# Side-chain substitutions in a minibinder against a TusA family sulfurtransferase

The surface covered by this 68-residue minibinder is a largely helical face of a Burkholderiaceae sulfurtransferase of the TusA family, where exposed hydrophobic side chains lie among charged ones.

Target sequence: MEPNARFDAEWDAGDLGCGELLLKLRVKLRAMPGRIIRLIARDRGAIEDIPSYCRITGHRLLMADPEQGIFFIQARD

Starting binder sequence: QSLDDYSEEEKRRIIDAGFREALEYLRENGYARLVERVQEIWDYAERSGQLEEALELVLEMVEFLKNQ

Predicted complex (target, then binder):
Amino acid sequence: MEPNARFDAEWDAGDLGCGELLLKLRVKLRAMPGRIIRLIARDRGAIEDIPSYCRITGHRLLMADPEQGIFFIQARD
Amino acid sequence: QSLDDYSEEEKRRIIDAGFREALEYLRENGYARLVERVQEIWDYAERSGQLEEALELVLEMVEFLKNQ
Repeated sequence: MEPNARFDAEWDAGDLGCGELLLKLRVKLRAMPGRIIRLIARDRGAIEDIPSYCRITGHRLLMADPEQGIFFIQARD
Repeated sequence: QSLDDYSEEEKRRIIDAGFREALEYLRENGYARLVERVQEIWDYAERSGQLEEALELVLEMVEFLKNQ
């Protein structure tokens, strides 16, 4: 997936840590089934957790750039 | 059965019991990293008044793992 890939929503989570980021991400993804969010995160712990979070919640991780803290996630149906 | 059908005290007891059961499952099945993440989610949810949302998430994770 190219860095300029299409997305339906964008959320800059900033320095939010794992607990707050993942809970807020859950709320956002439930509101946009089938759609793609471009997530920006700066907290290193949260960045490390996003891929496994997607896998165990059933969301599709389309692209991950953990060095830049950028993720494209397609919300499950 | 919605949690909206219960008093606030009963709702909290149900939420706490669900969380404890989920943590027990994760510990017994060797998901140590996930136990840490789930505890962090819970700690934030308690401070922010979002325990219902957090319980739903945790139970979905456990269900996913049970169906692997």

On the target, Leu22, Leu23, Tyr53 and Ile56 supply nonpolar surface, while Glu20, Arg26 and Asp49 supply charge. The binder meets them mainly through helices 2 and 3. All structures and effects on binding described here are computed by a model rather than measured. Each candidate is made from, and compared with, the working design, meaning the best design so far.

## Glycine in place of Ala45

The binder's Ala45, in helix 2, only grazes target Leu23. Glycine here is predicted to improve binding and enters the working design. It grazes the same leucine, so the contacts do not explain the gain.

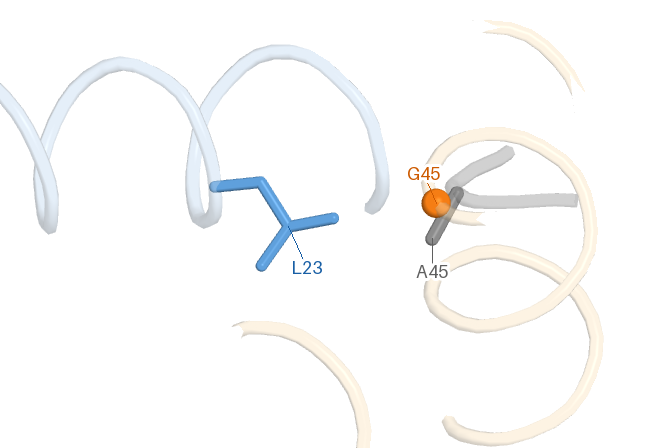
Glycine in place of Ala45 near target Leu23, with the old residue gray, the new one orange and target residues blue. These views use one predicted model apiece and draw its polar contacts as dashes; the description keeps to bonds found in a majority of the models.

## Aspartate in place of Glu60, glycine in place of Phe64

In binder helix 3, Glu60 forms a salt bridge with target Arg26, and Phe64 rests against target Arg55 and Ile56. The modelled interaction gets stronger, and both substitutions are kept. Asp60 retains the bridge, while Gly64 hardly reaches Ile56. Binder Tyr44 gains a hydrogen bond to target Glu20, and binder Leu57 gains target Leu22 and Leu23, although other contacts lapse. Smaller side chains may let the helices settle differently, but neither substitution can be credited alone.

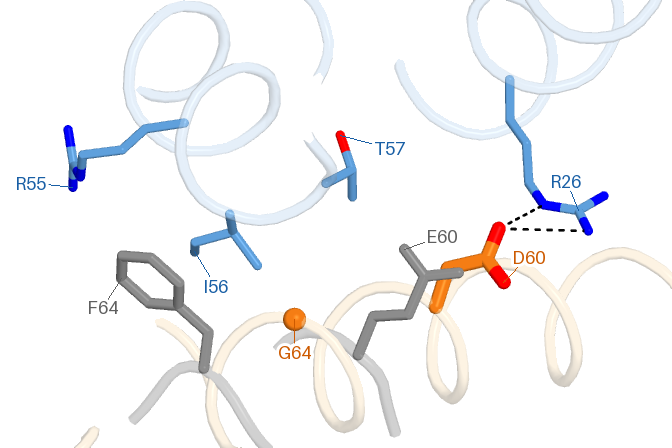
Aspartate in place of Glu60 and glycine in place of Phe64, with target Arg26, Arg55 and Ile56.

## Phenylalanine in place of Ala17, isoleucine in place of Leu57

Ala17, in binder helix 1, has no lasting target contact, whereas Leu57, in helix 3, nestles among target Leu22, Leu23, Arg26 and Tyr53. This pair is predicted to impair binding severely and is discarded. No reliable bound arrangement emerges. The β-branched isoleucine may fit poorly, or the phenylalanine may disturb the binder's fold.

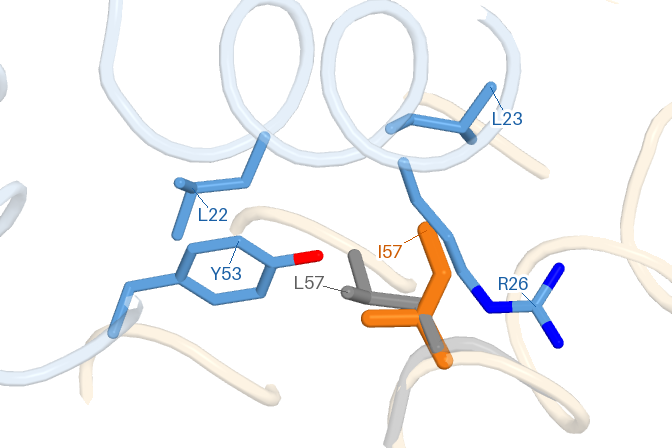
Isoleucine in place of Leu57, with target Leu22, Leu23, Arg26 and Tyr53.

## Isoleucine in place of Tyr44, lysine in place of Leu57

Binder Tyr44, in helix 2, hydrogen-bonds to target Glu20 and lies against target Leu23; binder Leu57 occupies its largely nonpolar site. The modelled interaction becomes far weaker, so the working design stands. The candidate cannot be placed with confidence. Burying a lysine beside target Arg26 is plausibly costly, though losing the tyrosine may contribute.

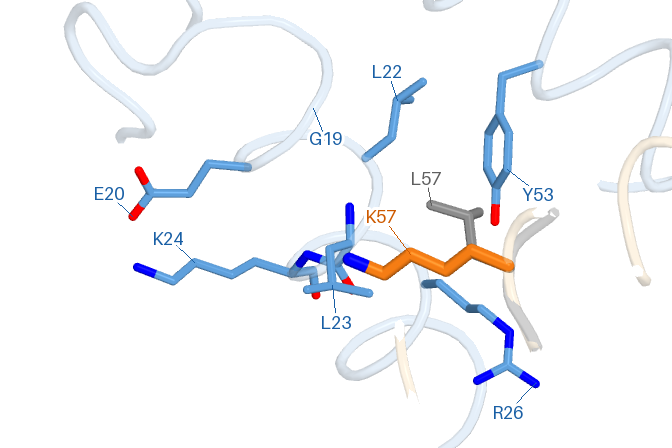
Lysine in place of Leu57, overlaid on the earlier design's pose, with target Leu22, Leu23, Arg26 and Tyr53.

## Threonine in place of Ile41, isoleucine in place of Gln68

Ile41, in binder helix 2, brushes target Gly19, and the binder's terminal Gln68 brushes target Arg55 and Ile56. Predicted binding falls sharply, and neither substitution is retained. Thr41 meets target Leu23 and Ile68 meets Ile56, but binder Leu57 loses target Tyr53. A polar residue less suited to helices may unsettle the packing around position 41.

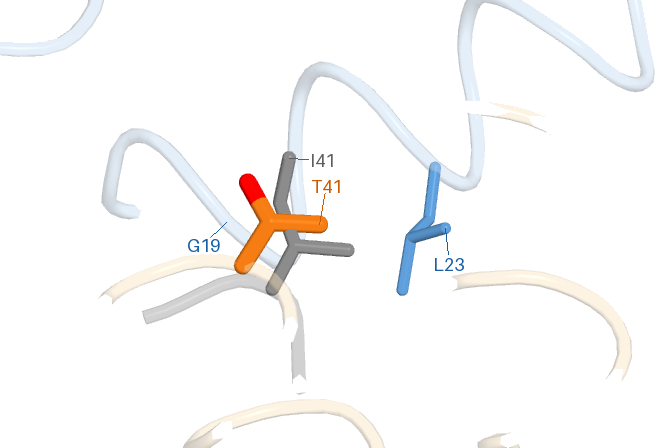
Threonine in place of Ile41, with target Gly19 and Leu23.

## Phenylalanine in place of Arg33

From binder helix 2, Arg33 forms salt bridges with target Glu48 and Asp49. Phenylalanine is predicted to impair binding greatly, and arginine stays. The ring finds no stable partner, binder Glu40 comes close to the like-charged Asp49, and binder Met61 loses target Tyr53. This acidic patch appears to need a positive counterpart.

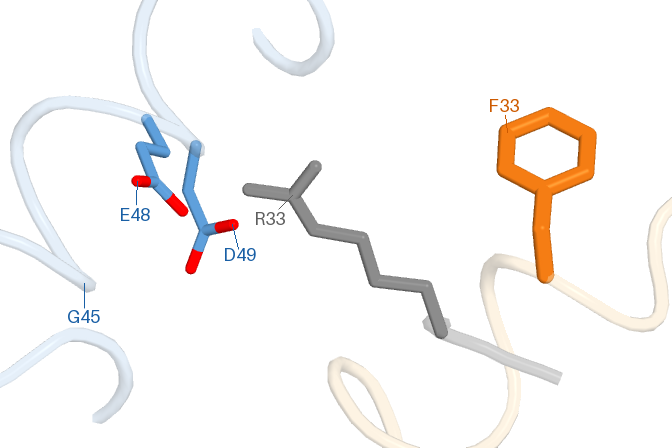
Phenylalanine in place of Arg33, with target Gly45, Glu48 and Asp49.

## Histidine in place of Leu34, leucine in place of Met61

The binder's Leu34, in helix 2, skims target Ile56, while its Met61, in helix 3, spans target Tyr53 and Ile56. The result is a much weaker modelled interaction, and the pair is dropped. Both new residues lie against Ile56, but Leu61 misses Tyr53. Methionine's flexible reach may matter, as may the polarity of histidine.

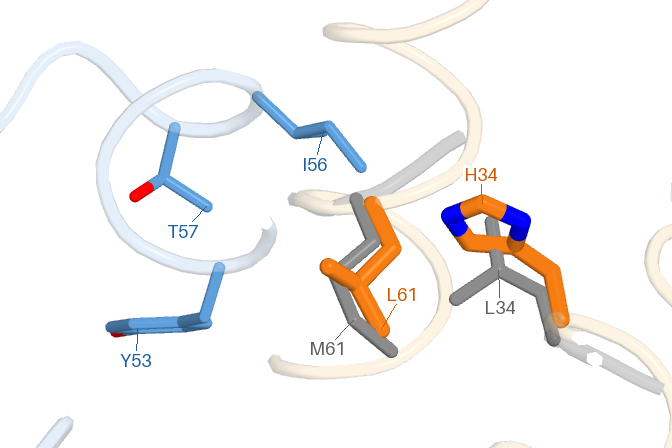
Histidine in place of Leu34 and leucine in place of Met61, with target Tyr53 and Ile56.

## Tyrosine in place of Glu56

Glu56, in binder helix 3, pairs with the charge of target Arg26. With tyrosine, predicted binding is essentially unchanged, and glutamate remains. Tyr56 scarcely contacts the arginine, but binder Glu53 takes up a salt bridge with it, which may compensate.

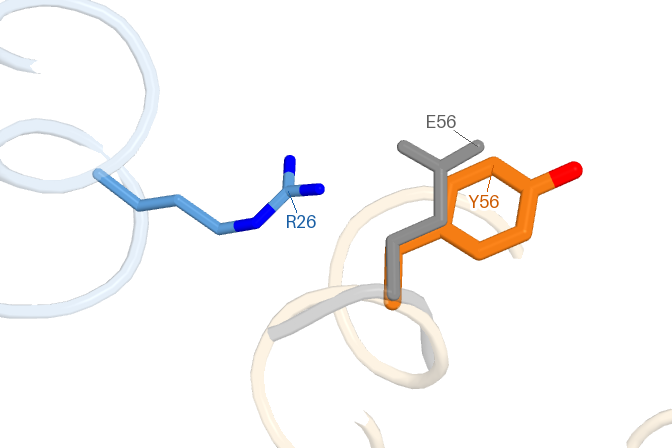
Tyrosine in place of Glu56, with target Arg26.

## Methionine in place of Leu65

Near the end of binder helix 3, Leu65 sits against target Ile56. Methionine leaves the modelled interaction about as strong and is not adopted. It covers Ile56 too, while binder Met61 loses that contact, suggesting that a flexible nonpolar chain is tolerated without adding anything.

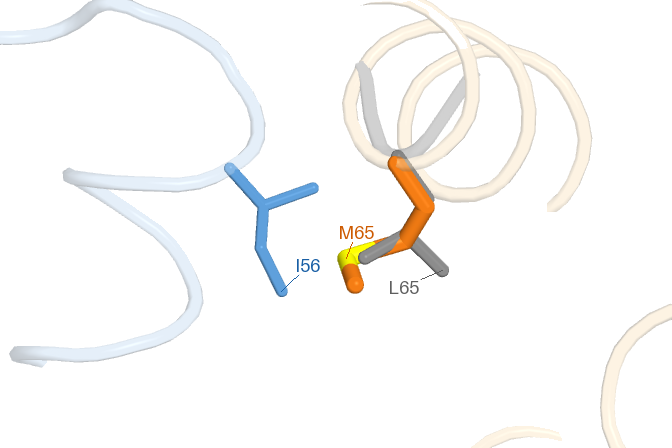
Methionine in place of Leu65, with target Ile56.

## Glycine in place of Asp5, leucine in place of Glu53

Asp5, in a binder loop, has no persistent target contact; Glu53, in helix 3, lightly touches target Leu23 and Arg26. Together the substitutions are predicted to improve binding, and both are carried forward. Leu53 packs against target Leu23 and Val27, although binder Met61 loses target Ile56. Added hydrophobic contact is a likely reason, but an indirect effect of Gly5, still without a partner, cannot be excluded.

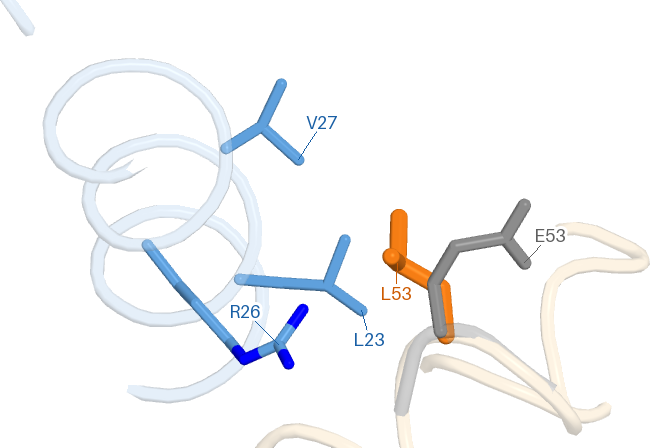
Leucine in place of Glu53, with target Leu23, Arg26 and Val27.

## Glutamate in place of Gln50

Gln50, in the loop between binder helices 2 and 3, just reaches target Leu23. Glutamate makes little difference to predicted binding, so glutamine stays. Glu50 lies more fully against the leucine, but the cost of a charge beside nonpolar surface may offset this.

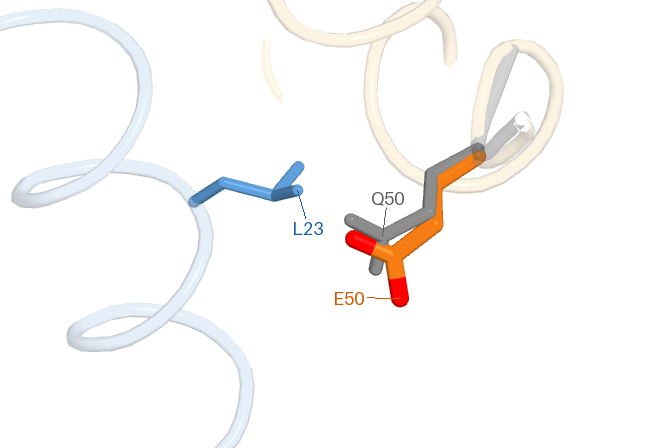
Glutamate in place of Gln50, with target Leu23.

## Glutamate in place of Leu53, tyrosine in place of Glu56

Binder Leu53 covers target Leu23 and Val27, and binder Glu56 bridges to target Arg26. The modelled interaction gets weaker, and the candidate is set aside. Glu53 only skims Leu23, and Tyr56 leans on Arg26 without a salt bridge. Since this tyrosine was neutral earlier alongside Glu53, losing the leucine is the likelier cause.

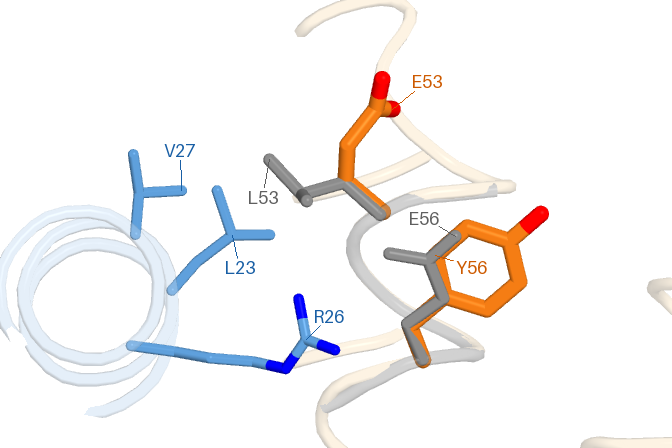
Glutamate in place of Leu53 and tyrosine in place of Glu56, with target Leu23, Arg26 and Val27.

## Phenylalanine in place of Leu65

Binder Leu65 still rests on target Ile56. A large loss of binding is predicted with phenylalanine, so leucine is retained. The ring makes only marginal contact with Ile56, and binder Leu53 loses target Val27. Given that methionine is tolerated, the problem is probably the ring's rigid bulk.

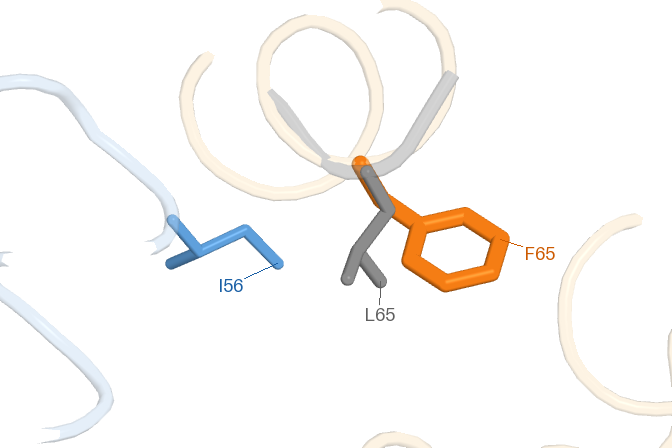
Phenylalanine in place of Leu65, with target Ile56.

## Leucine in place of Gln50, arginine in place of Asp60

The binder's Gln50 grazes target Leu23, and its Asp60 bridges to target Arg26. These substitutions are predicted to impair binding severely and are not kept. The model finds no dependable binding position. Repulsion between Arg60 and the target arginine is a plausible cause, although the leucine's effect is not separated.

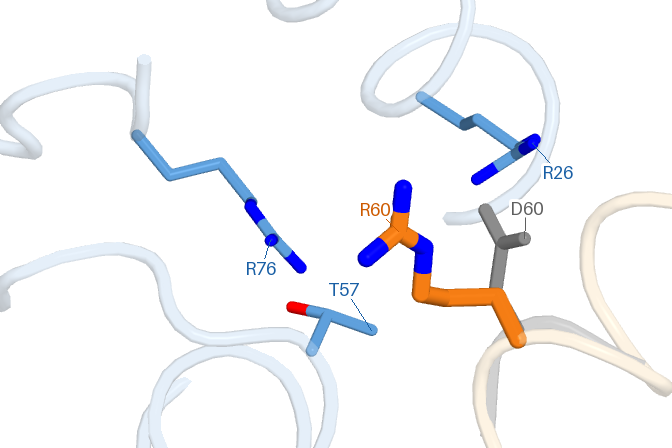
Arginine in place of Asp60, with target Arg26, Thr57 and Arg76.

## Leucine in place of Arg37, methionine in place of Glu40

In binder helix 2, Arg37 contacts target Cys18 and forms a salt bridge with target Asp49, while Glu40 hardly reaches Cys18. The modelled interaction gets stronger, and both substitutions join the working design. Leu37 packs against target Cys18, Leu22 and Asp49, Met40 lies on Cys18, and binder Met61 regains target Ile56. Broader nonpolar contact may outweigh the lost bridge, particularly as binder Arg33 still pairs with Asp49.

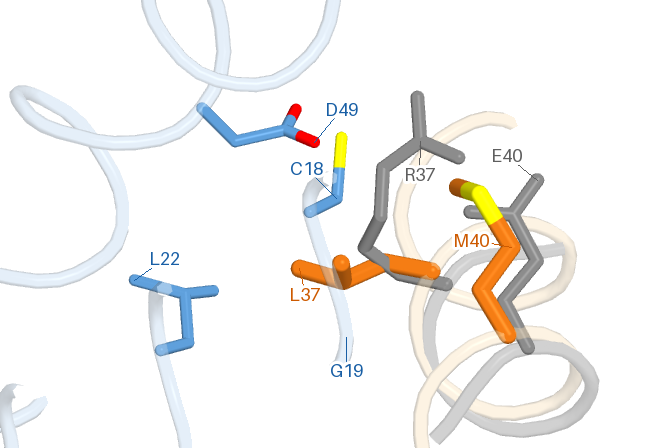
Leucine in place of Arg37 and methionine in place of Glu40, with target Cys18, Leu22 and Asp49.

## Tryptophan in place of Leu34

Binder Leu34 now lies against target Ile56. Predicted binding holds roughly level with tryptophan, which is not adopted. The larger ring keeps Ile56 and adds target Ser52, suggesting room for bulk but little reward for it.

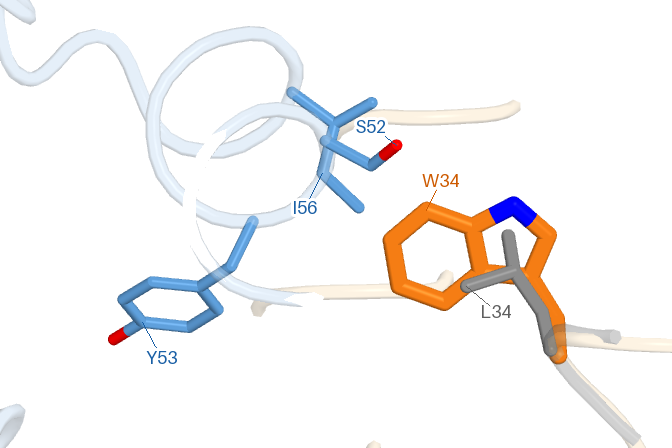
Tryptophan in place of Leu34, with target Ser52, Tyr53 and Ile56.

## Lysine in place of Tyr44, aspartate in place of Glu56

Binder Tyr44 covers target Gly19, Glu20 and Leu23, hydrogen-bonding to Glu20, while binder Glu56 bridges to target Arg26. The pair is predicted to impair binding and is discarded. Lys44 forms a salt bridge with Glu20 but loses Gly19, and Asp56 only brushes Arg26. The new bridge apparently cannot make up for the missing ring, the shortened acid, or both.

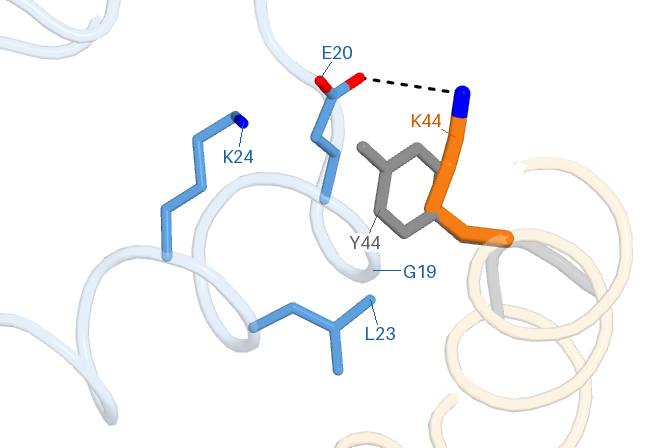
Lysine in place of Tyr44, with target Gly19, Glu20 and Leu23.

## Phenylalanine in place of Tyr44

This substitution removes the hydroxyl that lets binder Tyr44 hydrogen-bond to target Glu20. The modelled interaction stays about the same, and tyrosine remains. Phe44 still covers target Gly19, Glu20 and Leu23, implying that the ring matters more than the hydrogen bond.

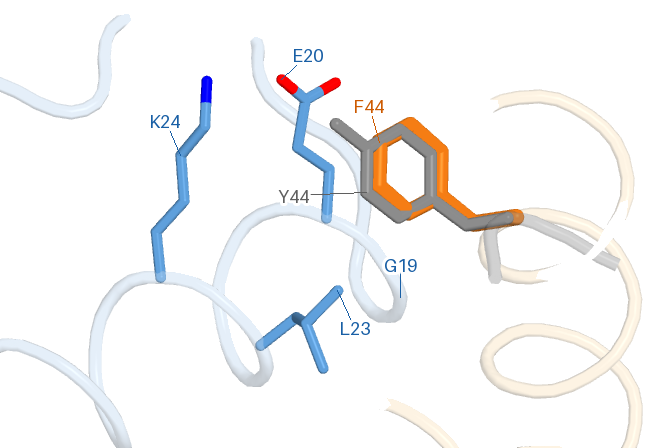
Phenylalanine in place of Tyr44, with target Gly19, Glu20 and Leu23.

## The resulting design and the target's preferences

The best design overall is the candidate that introduces Leu37 and Met40, and it also carries Gly5, Gly45, Leu53, Asp60 and Gly64. Its interface is modelled with confidence, and it is predicted to bind far better than the starting binder.

Final binder sequence: QSLDGYSEEEKRRIIDAGFREALEYLRENGYARLVELVQMIWDYGERSGQLELALELVLDMVEGLKNQ

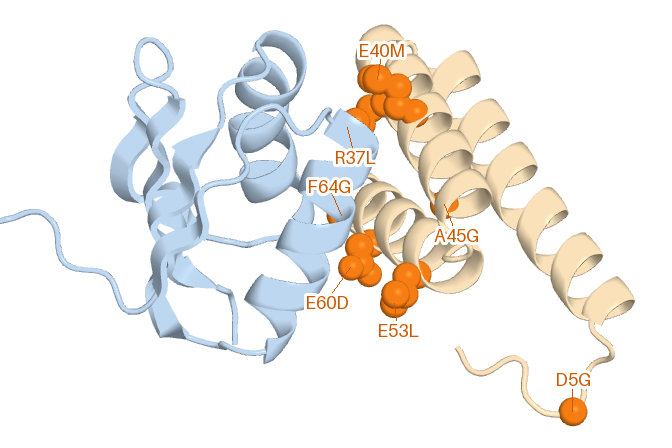
The final complex, with the target pale blue, the binder pale orange and side chains that differ from the start as orange spheres.

The predictions favor a hydrophobic center, with binder Leu57 among target Leu22, Leu23 and Tyr53, binder Met61 spanning target Tyr53 and Ile56, and nonpolar binder residues 34 and 65 against Ile56. They also favor an aromatic ring at binder position 44 and the nonpolar pair at 37 and 40 beside target Cys18. Leucine at binder position 53 appears helpful, although it is not among the final model's main contacts. Glycine is favored at 45 for unclear reasons, and at 64 in combination with Asp60.

Around this center, the predictions favor complementary charge: binder Arg33 facing target Asp49, and acids at binder positions 56 and 60 facing target Arg26, though tyrosine is tolerated at 56 when Glu53 is present. They argue against phenylalanine at binder positions 33 and 65. On the less certain evidence of paired substitutions, they also argue against positive charge at 57 or 60, isoleucine at 57, threonine at 41, histidine at 34 with leucine at 61, and loss of the ring at 44.